# Designing a nanobody against NapD

The target is the chaperone NapD from Sporomusaceae.

Target sequence: MAISSMIIQPVTDSISMVSQALSAISGITVHSVSPKQEIIIVVEAASLTQVNEVARTIEVIPGVLGVFPTYITTADEQEDRIS

Starting nanobody sequence: QVQLVESGGGLVQSGDSLRLSCTASGRTFSLLIIGWYRQAPGKRRELVADITSNGFTIYADSVKGRFTISRDNTKDTVYLQMNSLKPEDTAVYYCNAFDLETLEQYWGKGTQVTVSS

The two are predicted to dock like this:
């Protein structure tokens, strides 16, 4: 299982349309819209591979300019941070 | 700036339970993904459990079925209920928060959990 967060950059005036499309994808929660007019999402996935597939799916949504993963934690792999 | 305060650690015997608490301040709690990590001497810090702002949870395989992470948004607190404790659970337990908006990560000072045979 994995948790990820991502920032989605929409085309100008496309936040509502892109947010609706994102909400239709299983495992995605639209959390909020930032002051920079970017969409913050949380992703629940079975694996890191599935997180990457979700990001690629989002990249081709009409009105999406960019997809930027900001946080990834998985039960199947070590956190990137080493103490 | 987020401040995290852990509590609830201690010395217990094998088979006992403990509940850890992590209280966050300084940011709106709903912006935080919060998790528990642990580090035993000579080992890497490892994920124990993570919880999103909307309550989705993941667990390390070694603690599944024994540990439960939960979130109380009215107290800005995340809990780790640790049941059926084993000597291998002995570690310093750290609270971690990730801010979804600023993209900053914060660590608590840690709380010691020691499980004797």
């Amino acid at each position: 299982m994995a948790i990820s967060s991502m920032i989605i950059q929409p085309v100008t005036d496309s936040i509502s349309m892109v947010s609706q499309a994102l909400s239709a994808i299983s495992g995605i929660t639209v959390h909020s819209v930032s002051p920079k007019q970017e969409i913050i999402i949380v992703v629940e996935a079975a694996s890191l591979t599935q997180v990457n597939e979700v990001a690629r799916t989002i990249e081709v949504i009409p009105g999406v300019l960019g997809v930027f993963p900001t946080y990834i934690t998985t039960a199947d792999e070590q956190e990137d941070r080493i103490s | 700036q987020v401040q995290l305060v852990e509590s609830g650690g201690g010395l217990v015997q094998s088979g006992d339970s403990l509940r850890l608490s992590c209280t966050a301040s300084g940011r709106t709690f709903s912006l935080l993904i919060i998790g528990w990590y642990r580090q035993a001497p000579g080992k890497r810090r490892e994920l124990v459990a993570d919880i999103t702002s909307n309550g989705f949870t993941i667990y390390a395989d070694s603690v599944k079925g024994r540990f439960t992470i939960s979130r109380d948004n009215t107290k800005d607190t995340v809990y780790l209920q640790m049941n059926s404790l084993k000597p291998e659970d002995t570690a310093v337990y750290y609270c971690n928060a990730f801010d979804l908006e600023t993209l900053e990560q914060y660590w608590g000072k840690g709380t010691q959990v020691t499980v004797s045979s």

All structures and effects on binding described here are a prediction model's plausible guesses, not measurements.

1. What does F56Y do in the binder's CDR2, where Phe56 rests against target Met1, Ile3 and Glu44? Predicted affinity is far lower than for the parent, here the starting design. The candidate has no reliable pose, perhaps because the added hydroxyl fits poorly into a largely nonpolar contact.

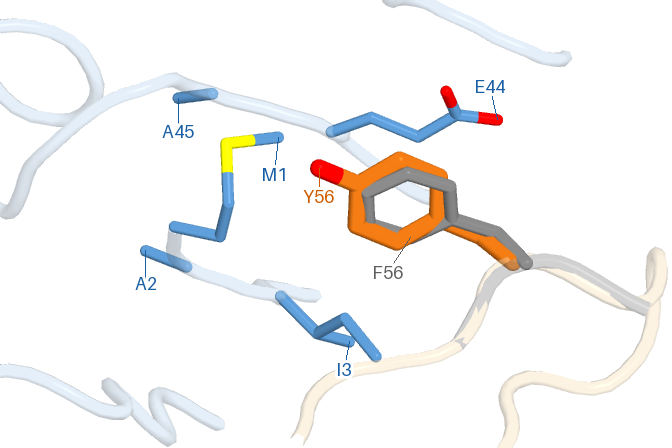
F56Y is overlaid on the parent's pose near target Met1, Ile3 and Glu44, with the old side chain gray, the new one orange and target residues blue. Dashes in these pictures mark polar contacts in a single prediction; the discussion ignores those that don't recur across predictions.

2. How does the binder respond to N54D with L100K? Its Asn54 in CDR2 hydrogen-bonds to target Thr29, and its Leu100 in CDR3 lies against target His31 and Val42. The modelled interaction gets much weaker, with no dependable placement. Either new charge could be responsible, since charges are costly to bury without a partner.

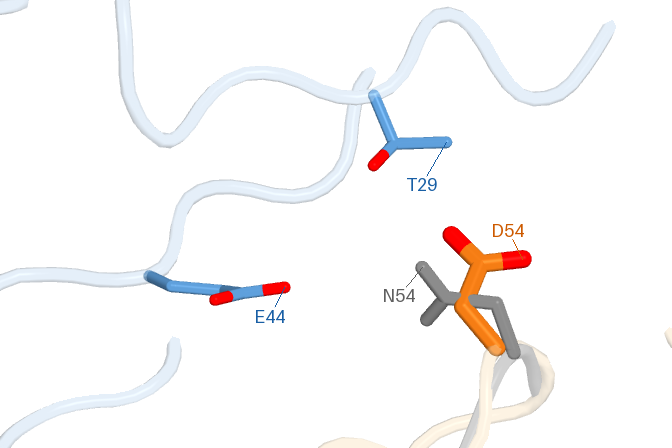
N54D is overlaid on the parent's pose beside target Thr29 and Glu44.

3. Binder Asp50 in CDR2 hydrogen-bonds to target Tyr71 and Thr73, so what follows from D50N? Predicted affinity is much lower, and the pose is uncertain. Asparagine is nearly the same size, which suggests that the carboxylate's charge or its paired acceptor oxygens matter.

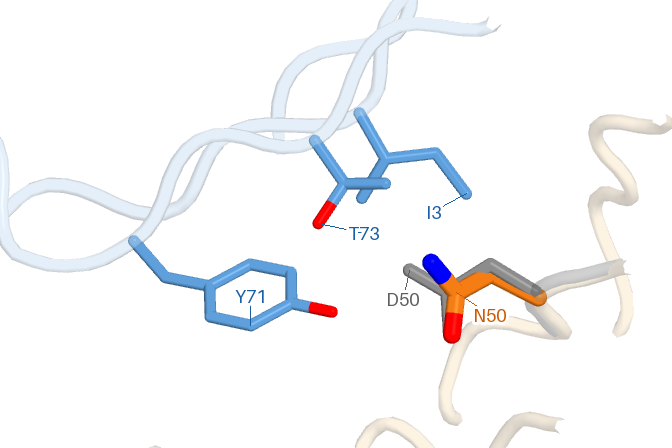
D50N is set on the parent's pose with target Ile3, Tyr71 and Thr73.

4. What about S53L, at a CDR2 serine that only grazes target His31? The modelled interaction gets stronger, and this candidate becomes the parent. Leu53 packs against that histidine, while binder Thr52 gains packing and a hydrogen bond with target Glu44. The larger side chain may help by covering the ring, by shifting the loop, or both.

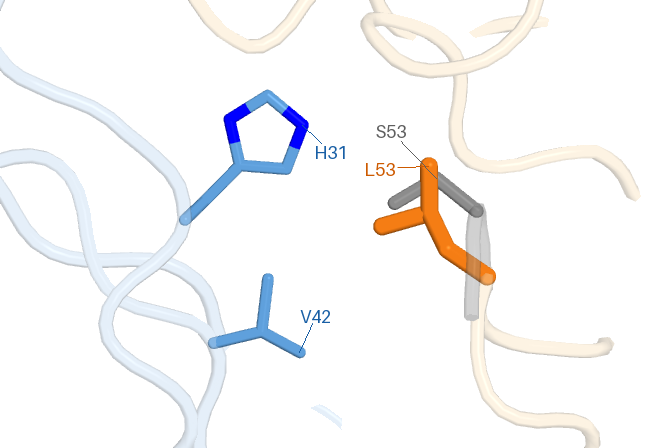
S53L appears beside target His31 and Val42.

5. What happens when N54S shortens the binder side chain that bonds to target Thr29? Predicted affinity is about the same, and the parent is kept. Ser54 bonds to target Glu44 instead, and binder Leu53 loses its packing on target His31. The new bond may offset these losses.

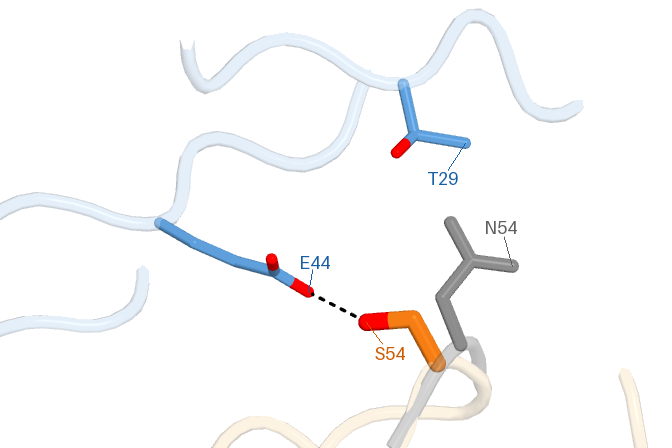
N54S is shown with target Thr29 and Glu44.

6. How does F56I fare, replacing the binder ring that meets target Met1, Ile3 and Glu44? The modelled interaction becomes far weaker, and no trustworthy pose emerges. Isoleucine is also hydrophobic, so this result and the tyrosine one point to a need for phenylalanine's particular shape.

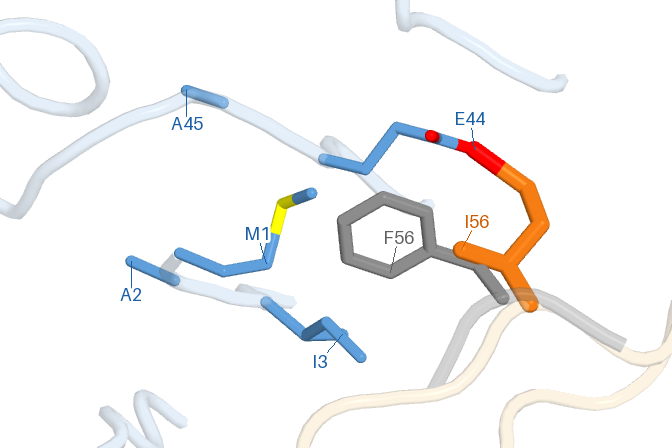
F56I is shown near target Met1, Ile3 and Glu44.

7. What comes of pairing D50E with F98W? Binder Asp50 touches target Ile3 and bonds to target Tyr71 and Thr73, while Phe98 in CDR3 sits against target Thr70 and Tyr71. Predicted affinity drops steeply, leaving the binder's position unclear. Both substitutions keep the general chemistry but add bulk, so either may crowd the interface.

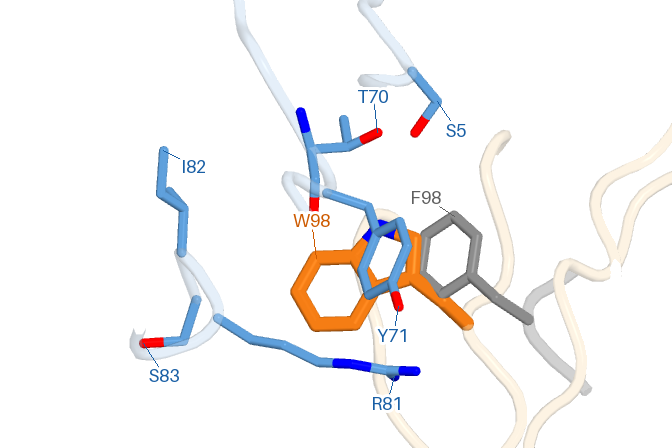
F98W appears with target residues including Ser5, Thr70 and Tyr71.

8. What if CDR3 takes F98S and L100E, where Phe98 covers target Thr70 and Tyr71 and binder Leu100 covers target His31 and Val42? The result is a much weaker modelled interaction without a settled pose. Lost hydrophobic packing is a likely cause, though the two effects cannot be separated.

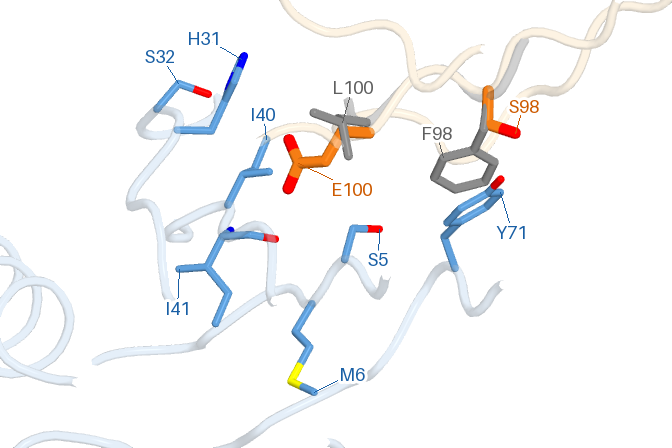
F98S and L100E are overlaid on the parent's pose near target His31, Ile40 and Tyr71.

9. What does F98L alone do to the binder's contact with target Thr70 and Tyr71? Predicted affinity is far lower, and the candidate cannot be placed reliably. Leucine remains nonpolar, so the broad, flat face of phenylalanine probably matters here.

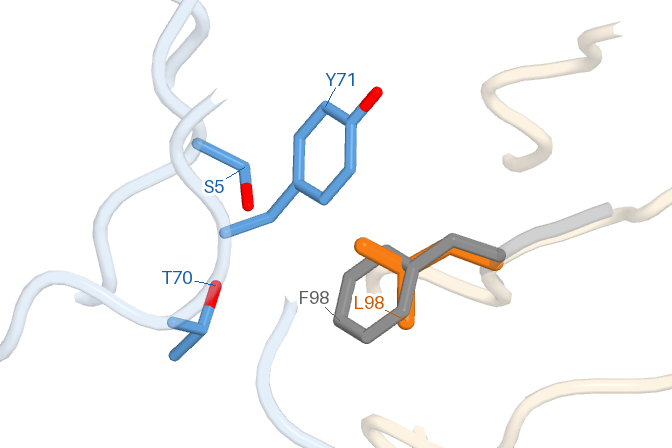
F98L is shown with target Ser5, Thr70 and Tyr71.

10. How do F98K and L100H fare together, replacing the binder's phenylalanine at target Thr70 and Tyr71 and its leucine at target His31 and Val42? The modelled interaction weakens sharply, with no credible arrangement of the complex. Either or both of these more polar side chains may be a poor stand-in for nonpolar packing.

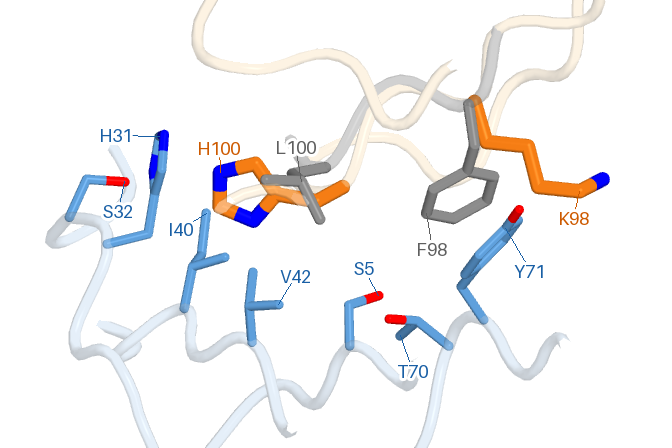
F98K and L100H are set on the parent's pose near target His31, Val42, Thr70 and Tyr71.

11. What is the effect of F98E with L103I? In CDR3, Phe98 contacts target Thr70 and Tyr71, and binder Leu103 contacts target Ile7 and Thr70. Predicted affinity is much lower, and no firm pose results. Given F98L, losing the ring could be enough to explain this, leaving the effect of L103I unknown.

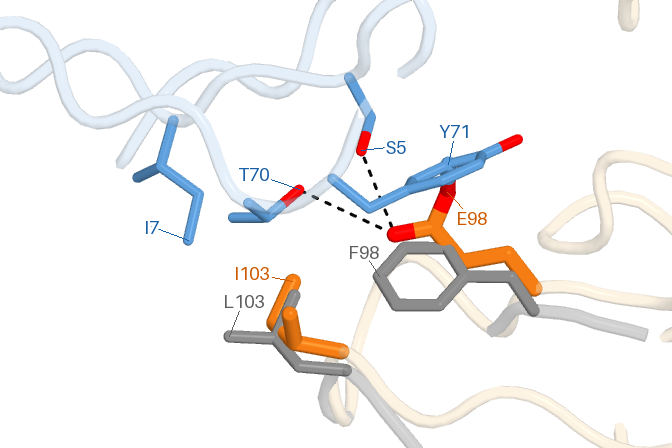
F98E and L103I appear with target Ile7, Thr70 and Tyr71.

12. What do L31S and N96S bring, when Leu31 in CDR1 only brushes target His31 and Asn96 in CDR3 has no lasting target contact? Predicted affinity is higher, and both substitutions pass into the new parent. Ser31 still only brushes the histidine, and binder Ser96 makes no steady contact. Elsewhere, binder Glu101 gains hydrogen bonds to target His31 and Ser32. Target His31 loses its bond to the backbone of binder Ser30 and its packing with binder Leu53, and binder Leu47 stops packing against target Thr73. The benefit may come from the loops resettling, and neither substitution can be credited alone.

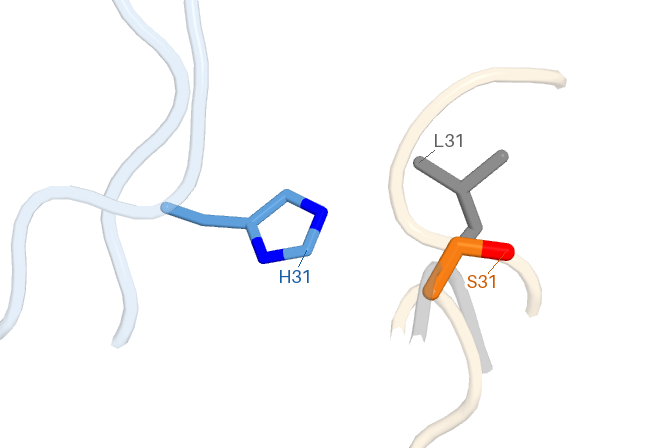
L31S is shown beside target His31.

13. How does CDR2 take T52Y with F56W? Its Thr52 and Phe56 both lie against target Ile3 and Glu44, and the threonine also bonds to that glutamate. The modelled interaction gets far weaker, and the pose becomes unreliable. The larger rings may not fit, and the threonine's bond is given up as well.

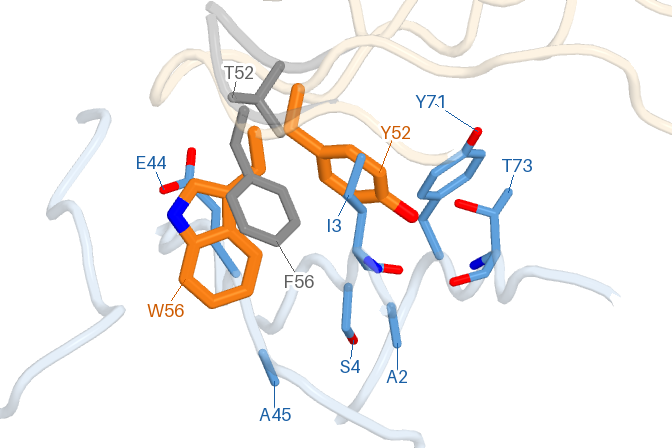
T52Y and F56W are overlaid on the parent's pose near target Ile3 and Glu44.

14. What does D50F do where binder Asp50 touches target Ile3 and bonds to target Tyr71 and Thr73? Predicted affinity falls a long way, with no convincing pose. A phenyl ring cannot make those bonds, and together with D50N this suggests a specific need for aspartate.

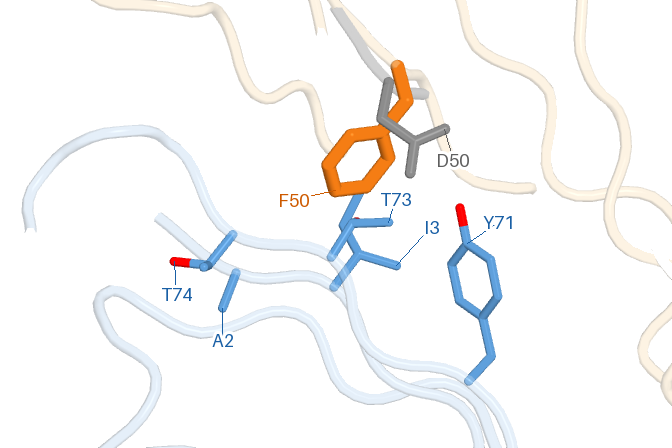
D50F is set on the parent's pose near target Ile3, Tyr71 and Thr73.

15. What happens with I58L and F98K? Ile58 in CDR2 nestles against target Met1, Ile3, Thr73 and Thr74, and binder Phe98 against target Thr70 and Tyr71. The modelled interaction is much weaker. Binder Leu58 keeps its neighbours and adds target Ala75, while binder Lys98 touches target Tyr71 and bonds to target Thr73, which also regains binder Leu47. Target Tyr71 gains backbone hydrogen bonds with binder Asp99 and Leu103, but loses its packing with binder Ile33 and its bond to binder Asp50. The bond from binder Thr52 to target Glu44 also goes. The new contacts apparently do not repay the losses. F98K is the likelier cause, judging by the other substitutions at that position, but I58L is untested alone.

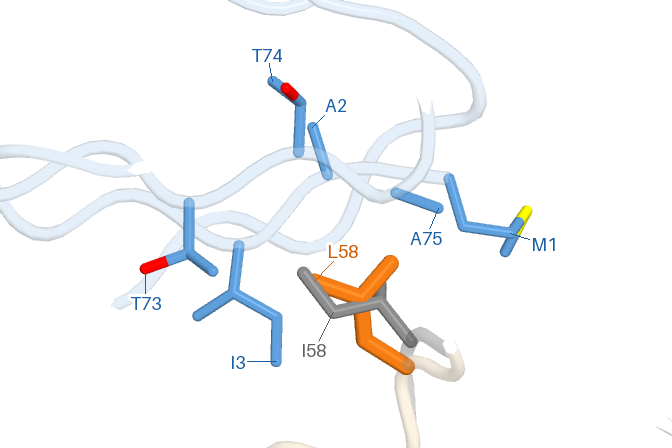
I58L appears with target Met1, Ile3, Thr73, Thr74 and Ala75.

16. What follows from S30N in CDR1, where Ser30 makes only glancing contact with target His31? Predicted affinity is essentially unchanged, and the parent stays. Binder Asn30 is just as marginal a contact, which probably explains why it matters so little.

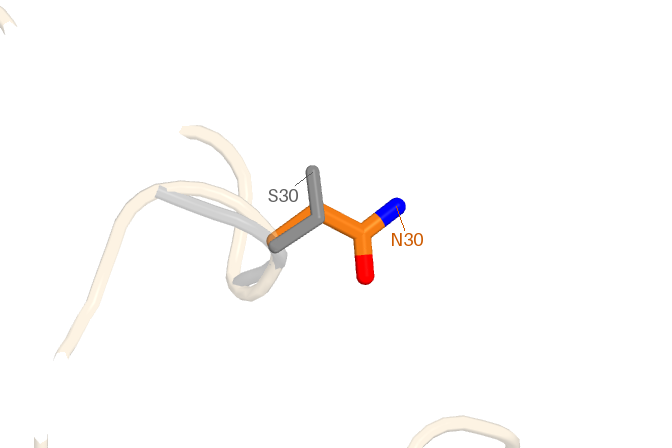
S30N is shown with no target residue near enough to draw.

The best design is candidate 12, which carries L31S, S53L and N96S. Its modelled interface is confident, and its predicted affinity is far higher than that of the starting design.

Final sequence: QVQLVESGGGLVQSGDSLRLSCTASGRTFSSLIIGWYRQAPGKRRELVADITLNGFTIYADSVKGRFTISRDNTKDTVYLQMNSLKPEDTAVYYCSAFDLETLEQYWGKGTQVTVSS

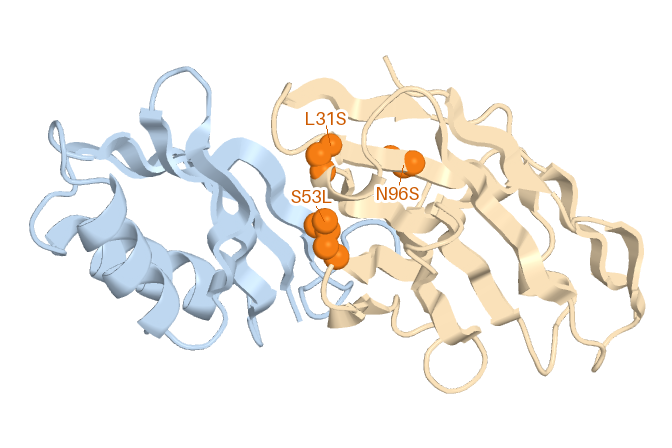
The final complex shows the target in pale blue and the binder in pale orange, with side chains that differ from the start as orange spheres.

Against NapD, the predictions favor closely fitted nonpolar side chains alongside specific hydrogen bonds. Single substitutions give the clearest support for three binder residues: Asp50, a short acid bonded to target Tyr71 and Thr73; Phe56, a plain aromatic ring against target Ile3 and Glu44; and Phe98, another such ring against target Thr70 and Tyr71.

The best model also uses aliphatic side chains at binder Ile58, Leu100 and Leu103, and a small hydroxyl side chain at binder Thr52, though these are only ever changed alongside another position. Binder Ile33 packs against target Ile3 and Tyr71, and binder Glu101 bonds to target His31 and Ser32, but neither is varied. Binder position 54 accepts either asparagine or serine as a neutral hydrogen-bonding partner.

The predictions argue against resizing or changing the chemistry of binder Asp50, Phe56 and Phe98 and, less directly, against adding charge to the binder's hydrophobic CDR3 contacts. They favor keeping that core and exploring positions with little direct contact, where a substitution may help other binder residues reach the target.